Scientist: The target is Activator of Hsp90 ATPase homolog 1-like protein: MPRFVPLSDRDGPAGSARMWINPEHIVSLVPKVHRDGTHHILQVEIKLVGTPAFDARLGQFNSGADADTRWEEFLRDLGREPPAEP

The starting binder is: DRFIGVRVVVVRRGDRVIIIIRARFGRYRITFILDARNNTVTVIIISRRDGREATIVFRAPDGSLRRDLRAAFRFVRRNLR

Co-folded model of the target and the binder:
Amino acid sequence: MPRFVPLSDRDGPAGSARMWINPEHIVSLVPKVHRDGTHHILQVEIKLVGTPAFDARLGQFNSGADADTRWEEFLRDLGREPPAEP
Amino acid sequence: DRFIGVRVVVVRRGDRVIIIIRARFGRYRITFILDARNNTVTVIIISRRDGREATIVFRAPDGSLRRDLRAAFRFVRRNLR
Repeated sequence: MPRFVPLSDRDGPAGSARMWINPEHIVSLVPKVHRDGTHHILQVEIKLVGTPAFDARLGQFNSGADADTRWEEFLRDLGREPPAEP
Repeated sequence: DRFIGVRVVVVRRGDRVIIIIRARFGRYRITFILDARNNTVTVIIISRRDGREATIVFRAPDGSLRRDLRAAFRFVRRNLR
């Protein structure tokens, strides 16, 4: 049973559908941080096997350091072992 | 691009309903699996060029299968052009 990891936007609308990906299908990840006024927006460009690259927003932050912390958290989520099957 | 050759299968097992929608979209074969118990839409994308398969799951926290399906269709239309 494959393990899925969420592409969570912490600042997205409540109730919005979350997209979950299988880390085994990842070909490449490119983090992107850009300024929007006083905020830093973290996105990731994702290429899965068999798909074109697409972007997913991971959050909005008050500083570049906070965006970096979110990026490290996202990478840890990708590397987590799945829970043992009951 | 547009969805071509759409086929729908409904599978019922007690109170569990699974709806499977298969279609072609451009160079891809797409399967949407709607699971009402889990409130998920799983999208299986097979590239007809090389047969490689990717899987993406959509799940709204409020349990709206309709919202999940809308997000899945939008993803395909935006990103598999």

Colleague: All the structures and binding changes we discuss are computed, not measured.

Scientist: Is predicted binding lower or higher after editing the binder from S to I at position 47, V to A at 57 and P to L at 61?

Colleague: Lower. The original residues touch target G50, F4 and G15 respectively, and V57 also pairs its backbone with target W20. The variant has no reliable placement, so the cause is unclear. The starting design remains the incumbent.

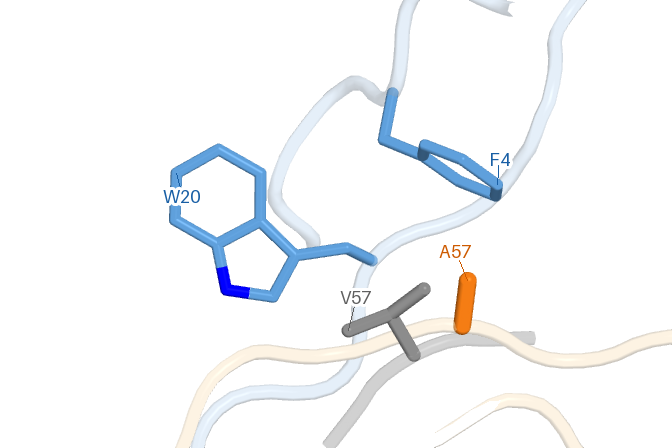
V to A at position 57, overlaid on the earlier pose near target F4 and W20, with the old side chain gray, the new orange and target residues blue. Each close-up shows one of several predicted models, with close polar atoms joined by dashes; some don't hold up in repeat predictions, and the text doesn't count them.

Scientist: Is binding enhanced by R to L at position 52, V to L at 57 and F to M at 58?

Colleague: No, it is predicted to diminish. In the incumbent, these strand residues rest against target V49, F4 and M19 respectively. Again the complex is too uncertain to show which edit matters.

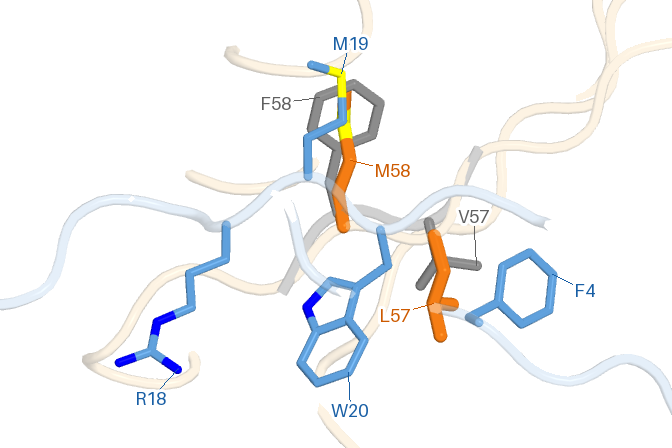
V to L at 57 and F to M at 58, overlaid on the earlier pose beside target F4, R18, M19 and W20.

Scientist: What is your verdict on F to E at position 58 with N to I at 79: a help, a hindrance or neither?

Colleague: A predicted hindrance, with no trustworthy pose. Binder F58 lies against target M19, and N79, in the helix, against target F54. A charge beside greasy methionine could be costly, but the edits cannot be separated.

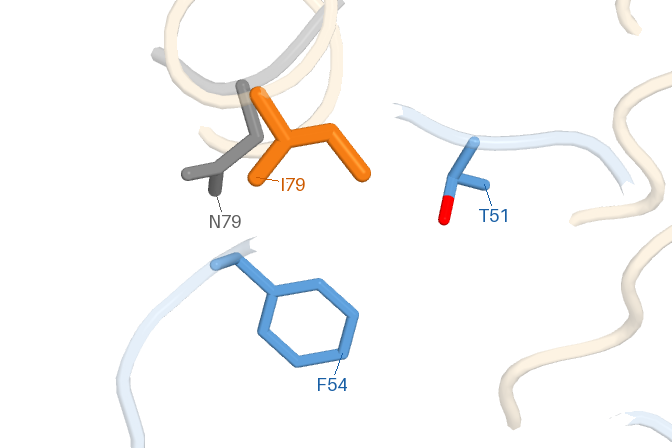
N to I at 79, with target T51 and F54.

Scientist: Does D to N at position 62 lower or raise binding?

Colleague: Neither; the prediction is essentially the same. Either loop residue only grazes target G15, so the charge seems unimportant here. The incumbent stays.

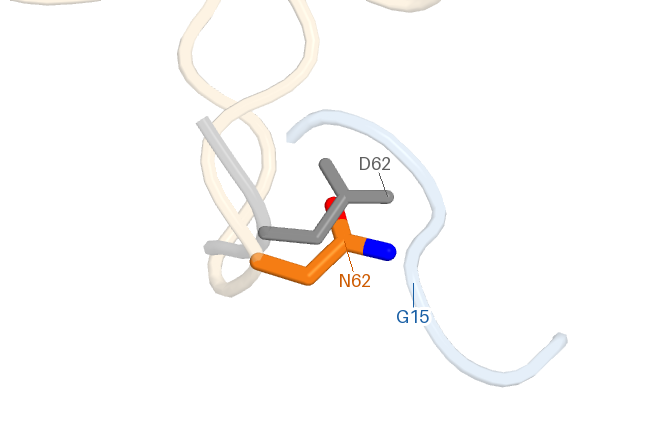
D to N at 62, with target G15.

Scientist: Does V to M at position 57 enhance binding?

Colleague: Yes, it is predicted to, and this variant becomes the incumbent. Methionine keeps valine's contact with target F4 and its backbone hydrogen bond to target W20, and now also nestles against W20. Its long, flexible side chain probably suits reaching both aromatic residues.

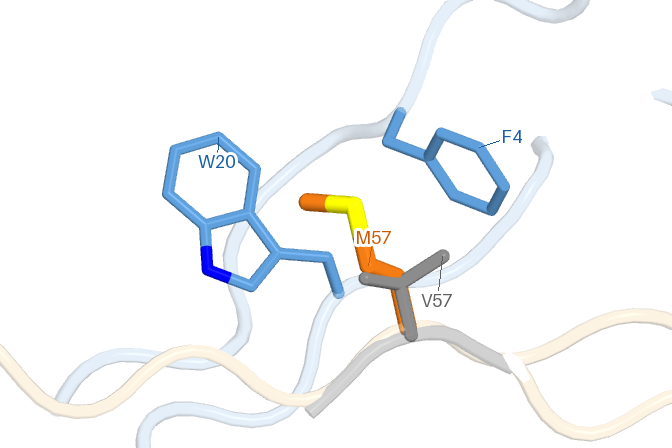
V to M at 57, with target F4 and W20.

Scientist: How do you judge T to S at position 55 with F to W at 58?

Colleague: A predicted help, and both carry forward. Serine preserves the contact with target F4 and the hydrogen bond involving backbone at target H25. Tryptophan's broader ring covers target A17 as well as M19. That extra coverage may explain the gain, though neither edit is tested alone.

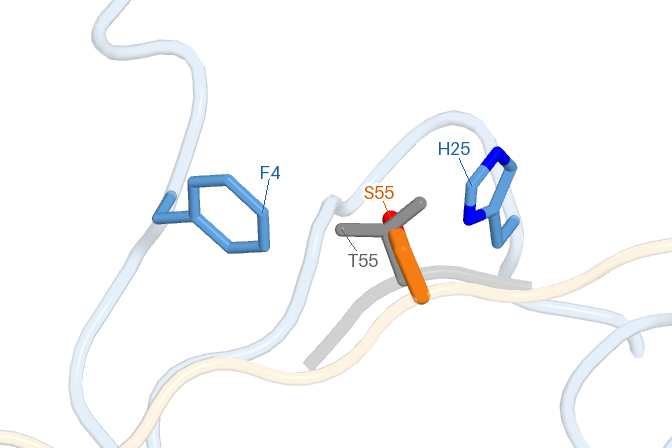
T to S at 55, with target F4 and H25.

Scientist: Is binding lower or higher after A to S at position 60 and F to L at 75?

Colleague: Much lower, as modelled, and no dependable pose emerges. In the incumbent, loop residue A60 touches target A17, while helix residue F75 meets target M19 and F54. Either added polarity or the missing ring could weaken these nonpolar contacts.

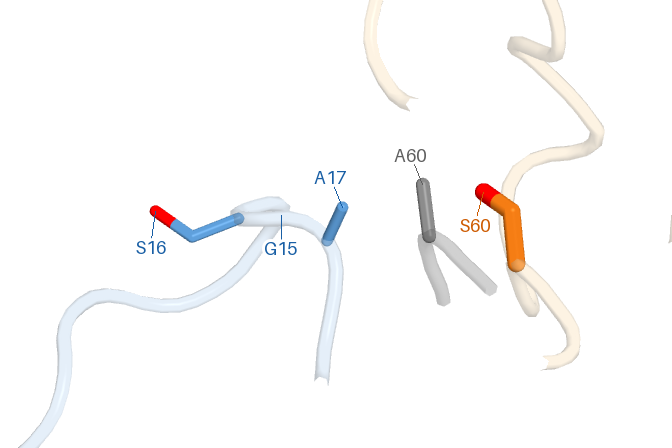
A to S at 60, overlaid on the earlier pose near target G15, S16 and A17.

Scientist: Does the variant with I to T at position 56 bind better?

Colleague: No, predicted binding falls sharply. Isoleucine contacts target M19 and L48, whereas threonine keeps only M19, and binder W58 loses target A17 too. A shorter, polar side chain apparently fills this hydrophobic patch poorly.

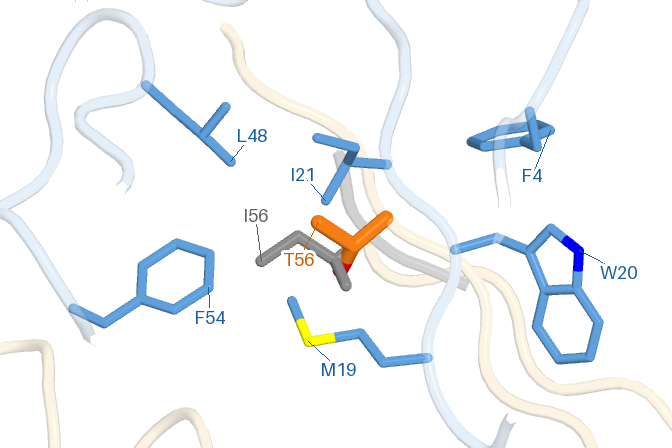
I to T at 56, with target residues including M19, I21, L48 and F54.

Scientist: Would I to L at position 45 with S to G at 55 help, hinder or do neither?

Colleague: Hinder severely, by prediction. Binder I45 leans on target T51, and S55 engages target F4 and H25. Glycine might loosen the strand, but without a credible pose, that is conjecture.

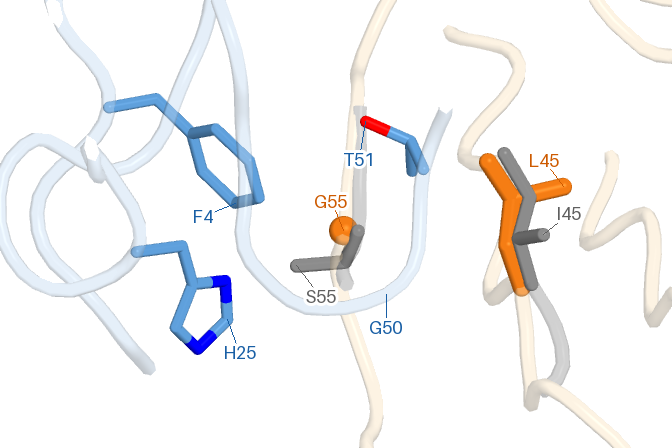
S to G at 55 and I to L at 45, with target F4, H25, G50 and T51.

Scientist: Which way does binding move with M to E at position 57, P to A at 61 and D to A at 68?

Colleague: Far lower, in the prediction. Glutamate retains target F4 and the backbone bond to target W20, but stops packing against W20, which binder R59 now touches. Position 61 trades target G15 for a faint brush with S16, and 68 still skims target A17. I suspect the charge among aromatics, though the other edits may contribute.

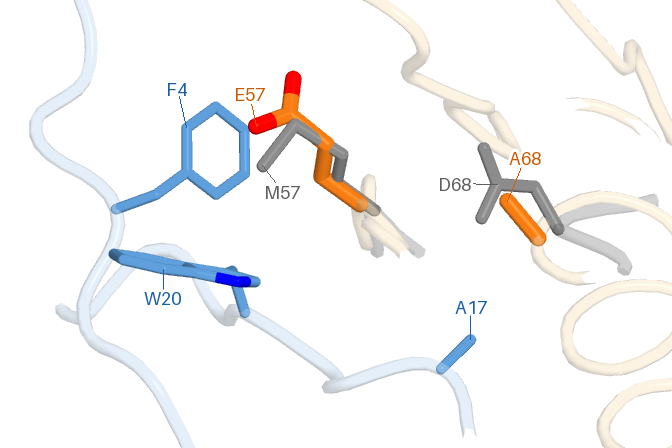
M to E at 57 and D to A at 68, with target F4, A17 and W20.

Scientist: Is binding enhanced by A to E at position 54, I to V at 56 and P to I at 61?

Colleague: No, it is predicted to be greatly diminished. Alanine touches target L48; glutamate adds target H25, G50 and T51, hydrogen bonding to H25 and the G50 backbone. Position 61 shifts from target G15 to R18. However, valine loses target L48, as threonine did, and binder S55 loses its bond to target H25. The new polar contacts may not repay those losses.

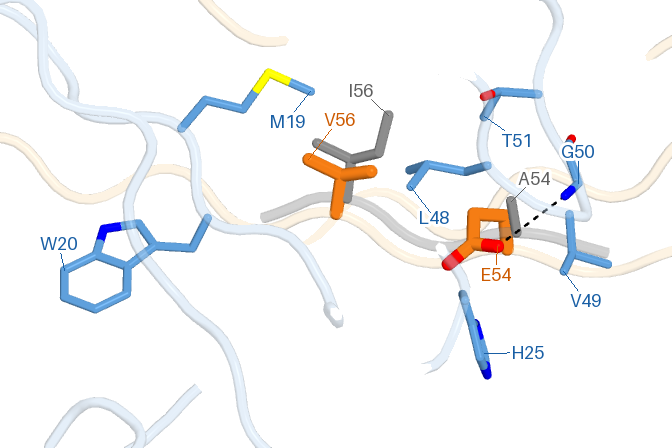
A to E at 54 and I to V at 56, with target residues including M19, H25, L48, G50 and T51.

Scientist: Your verdict on S to N at position 47 with R to K at 59?

Colleague: Neither help nor hindrance in the prediction, so the incumbent stays. Asparagine hydrogen bonds to the backbone of target G50, which serine hardly reaches. Lysine keeps the backbone pairing with target R18 and adds contact with W20. Target R18 gains a salt bridge to binder D68 but sits near the like charge of binder R67. Binder W58 and A60 lose target A17, and binder L80 loses target P52, so the changes may cancel.

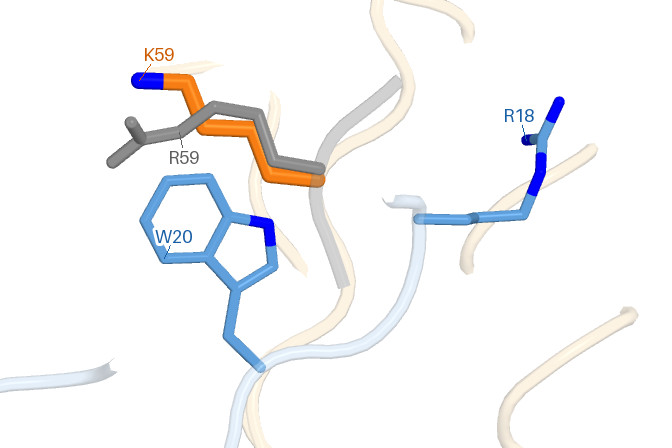
R to K at 59, with target R18 and W20.

Scientist: Is binding lower or higher after Y to F at position 28 and S to R at 55?

Colleague: Predicted to be much lower, with no convincing placement. Binder Y28 only brushes target G50 and P52, while S55 sits against target F4 and H25. Bulky, charged arginine may not fit there, but it is not tested alone.

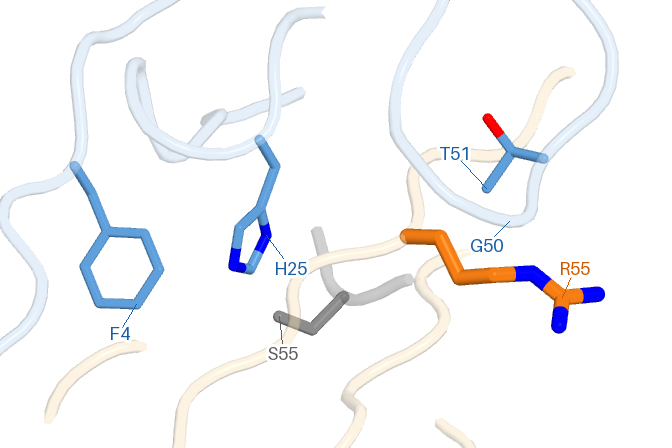
S to R at 55, with target F4, H25, G50 and T51.

Scientist: Do S to N at position 47, A to I at 54 and R to K at 59 together enhance binding?

Colleague: Yes, predicted binding is enhanced, and all three enter the incumbent. Isoleucine extends alanine's contact with target L48 to H25, V49 and T51. N47 again bonds to target G50, and K59 stays paired with target R18. Binder R52 gains target G50, while binder I45 and L80 lose target T51 and P52 respectively. Since the edits at 47 and 59 were neutral as a pair, isoleucine makes the difference here, probably by filling nonpolar space.

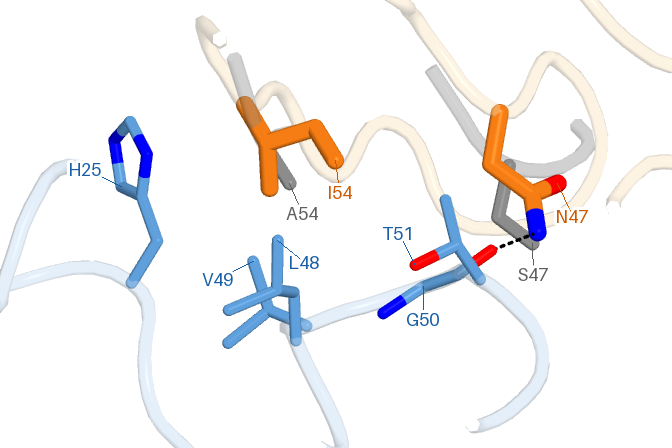
A to I at 54 and S to N at 47, with target H25, L48, V49, G50 and T51.

Scientist: Is I to L at position 56 a help, a hindrance or neither?

Colleague: Neither, really, as computed, so isoleucine stays. Leucine keeps target M19 and exchanges L48 for I21. Given the threonine and valine variants, enough hydrophobic bulk seems to matter more than touching L48 specifically.

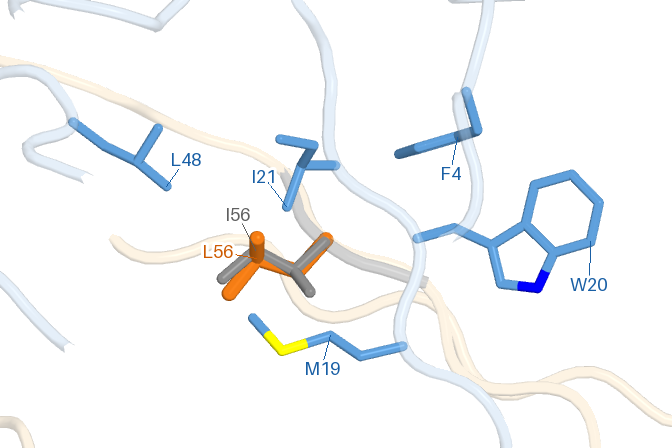
I to L at 56, with target residues including M19, I21 and L48.

Scientist: Does binding fall or rise with D to V at position 50 and R to A at 52?

Colleague: It is predicted to rise, making this the incumbent. Binder position 50, in a loop, remains at the fringe of target G50. Alanine at 52 keeps target V49 but gives up G50. The contacts do not explain the gain, though shedding charges beside an uncharged target loop might.

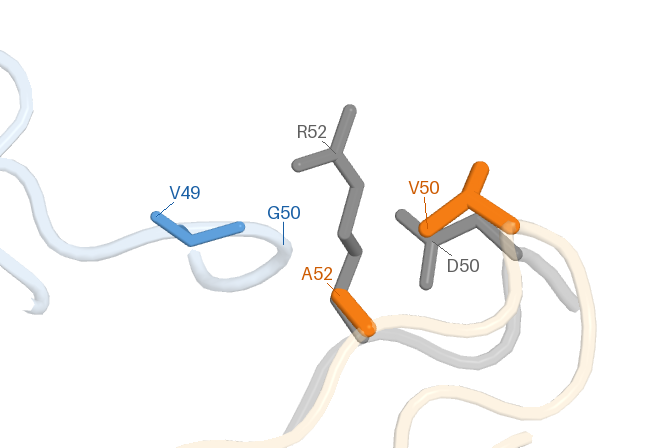
R to A at 52 and D to V at 50, with target V49 and G50.

Scientist: Is binding enhanced by P to D at position 61 with F to I at 73?

Colleague: No, it is essentially unaltered in the prediction, and the incumbent stays. Aspartate swaps proline's contact with target G15 for a salt bridge to target R18, perhaps an even trade. Neither residue at 73 consistently meets the target.

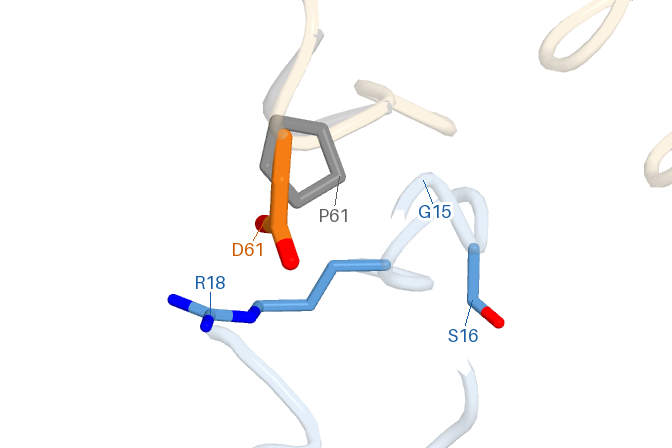
P to D at 61, with target G15, S16 and R18.

Scientist: Which design is best overall?

Colleague: The incumbent, carrying N47, V50, A52, I54, S55, M57, W58 and K59. Its modelled interface is confident, and it is predicted to bind far better than the start: DRFIGVRVVVVRRGDRVIIIIRARFGRYRITFILDARNNTVTVIIINRRVGAEISIMWKAPDGSLRRDLRAAFRFVRRNLR

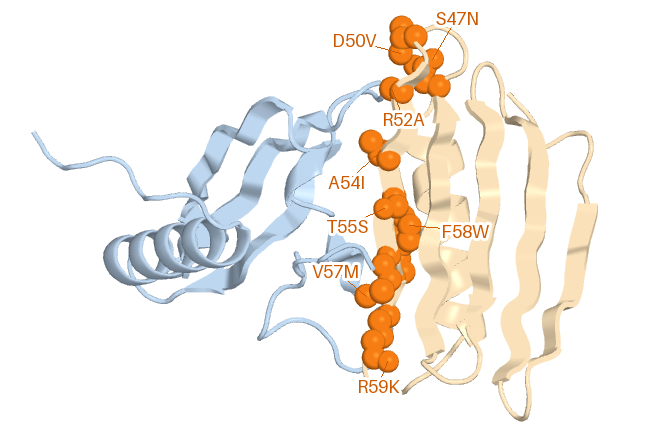
The final complex, with the target pale blue, the binder pale orange and side chains that differ from the start as orange spheres.

Scientist: What does this target want from a binder?

Colleague: The predictions favor a strand whose backbone pairs with target W20 and R18 through binder positions 57 and 59, lined with sizeable hydrophobic side chains. That means isoleucine at 54 against target H25, L48, V49 and T51, isoleucine or leucine at 56 against target M19, and methionine at 57 against target F4 and W20. The best design also has small, polar serine at 55, tryptophan at 58 over target A17 and M19, and phenylalanine at 75 against target M19 and F54, though none is tested alone.

The predictions most clearly disfavor a small polar residue at 56. With less certainty, they argue against charge at 54, 55, 57 or 58, glycine at 55 and valine at 56. Extra hydrogen bonds or salt bridges at the edges bring no clear predicted gain by themselves.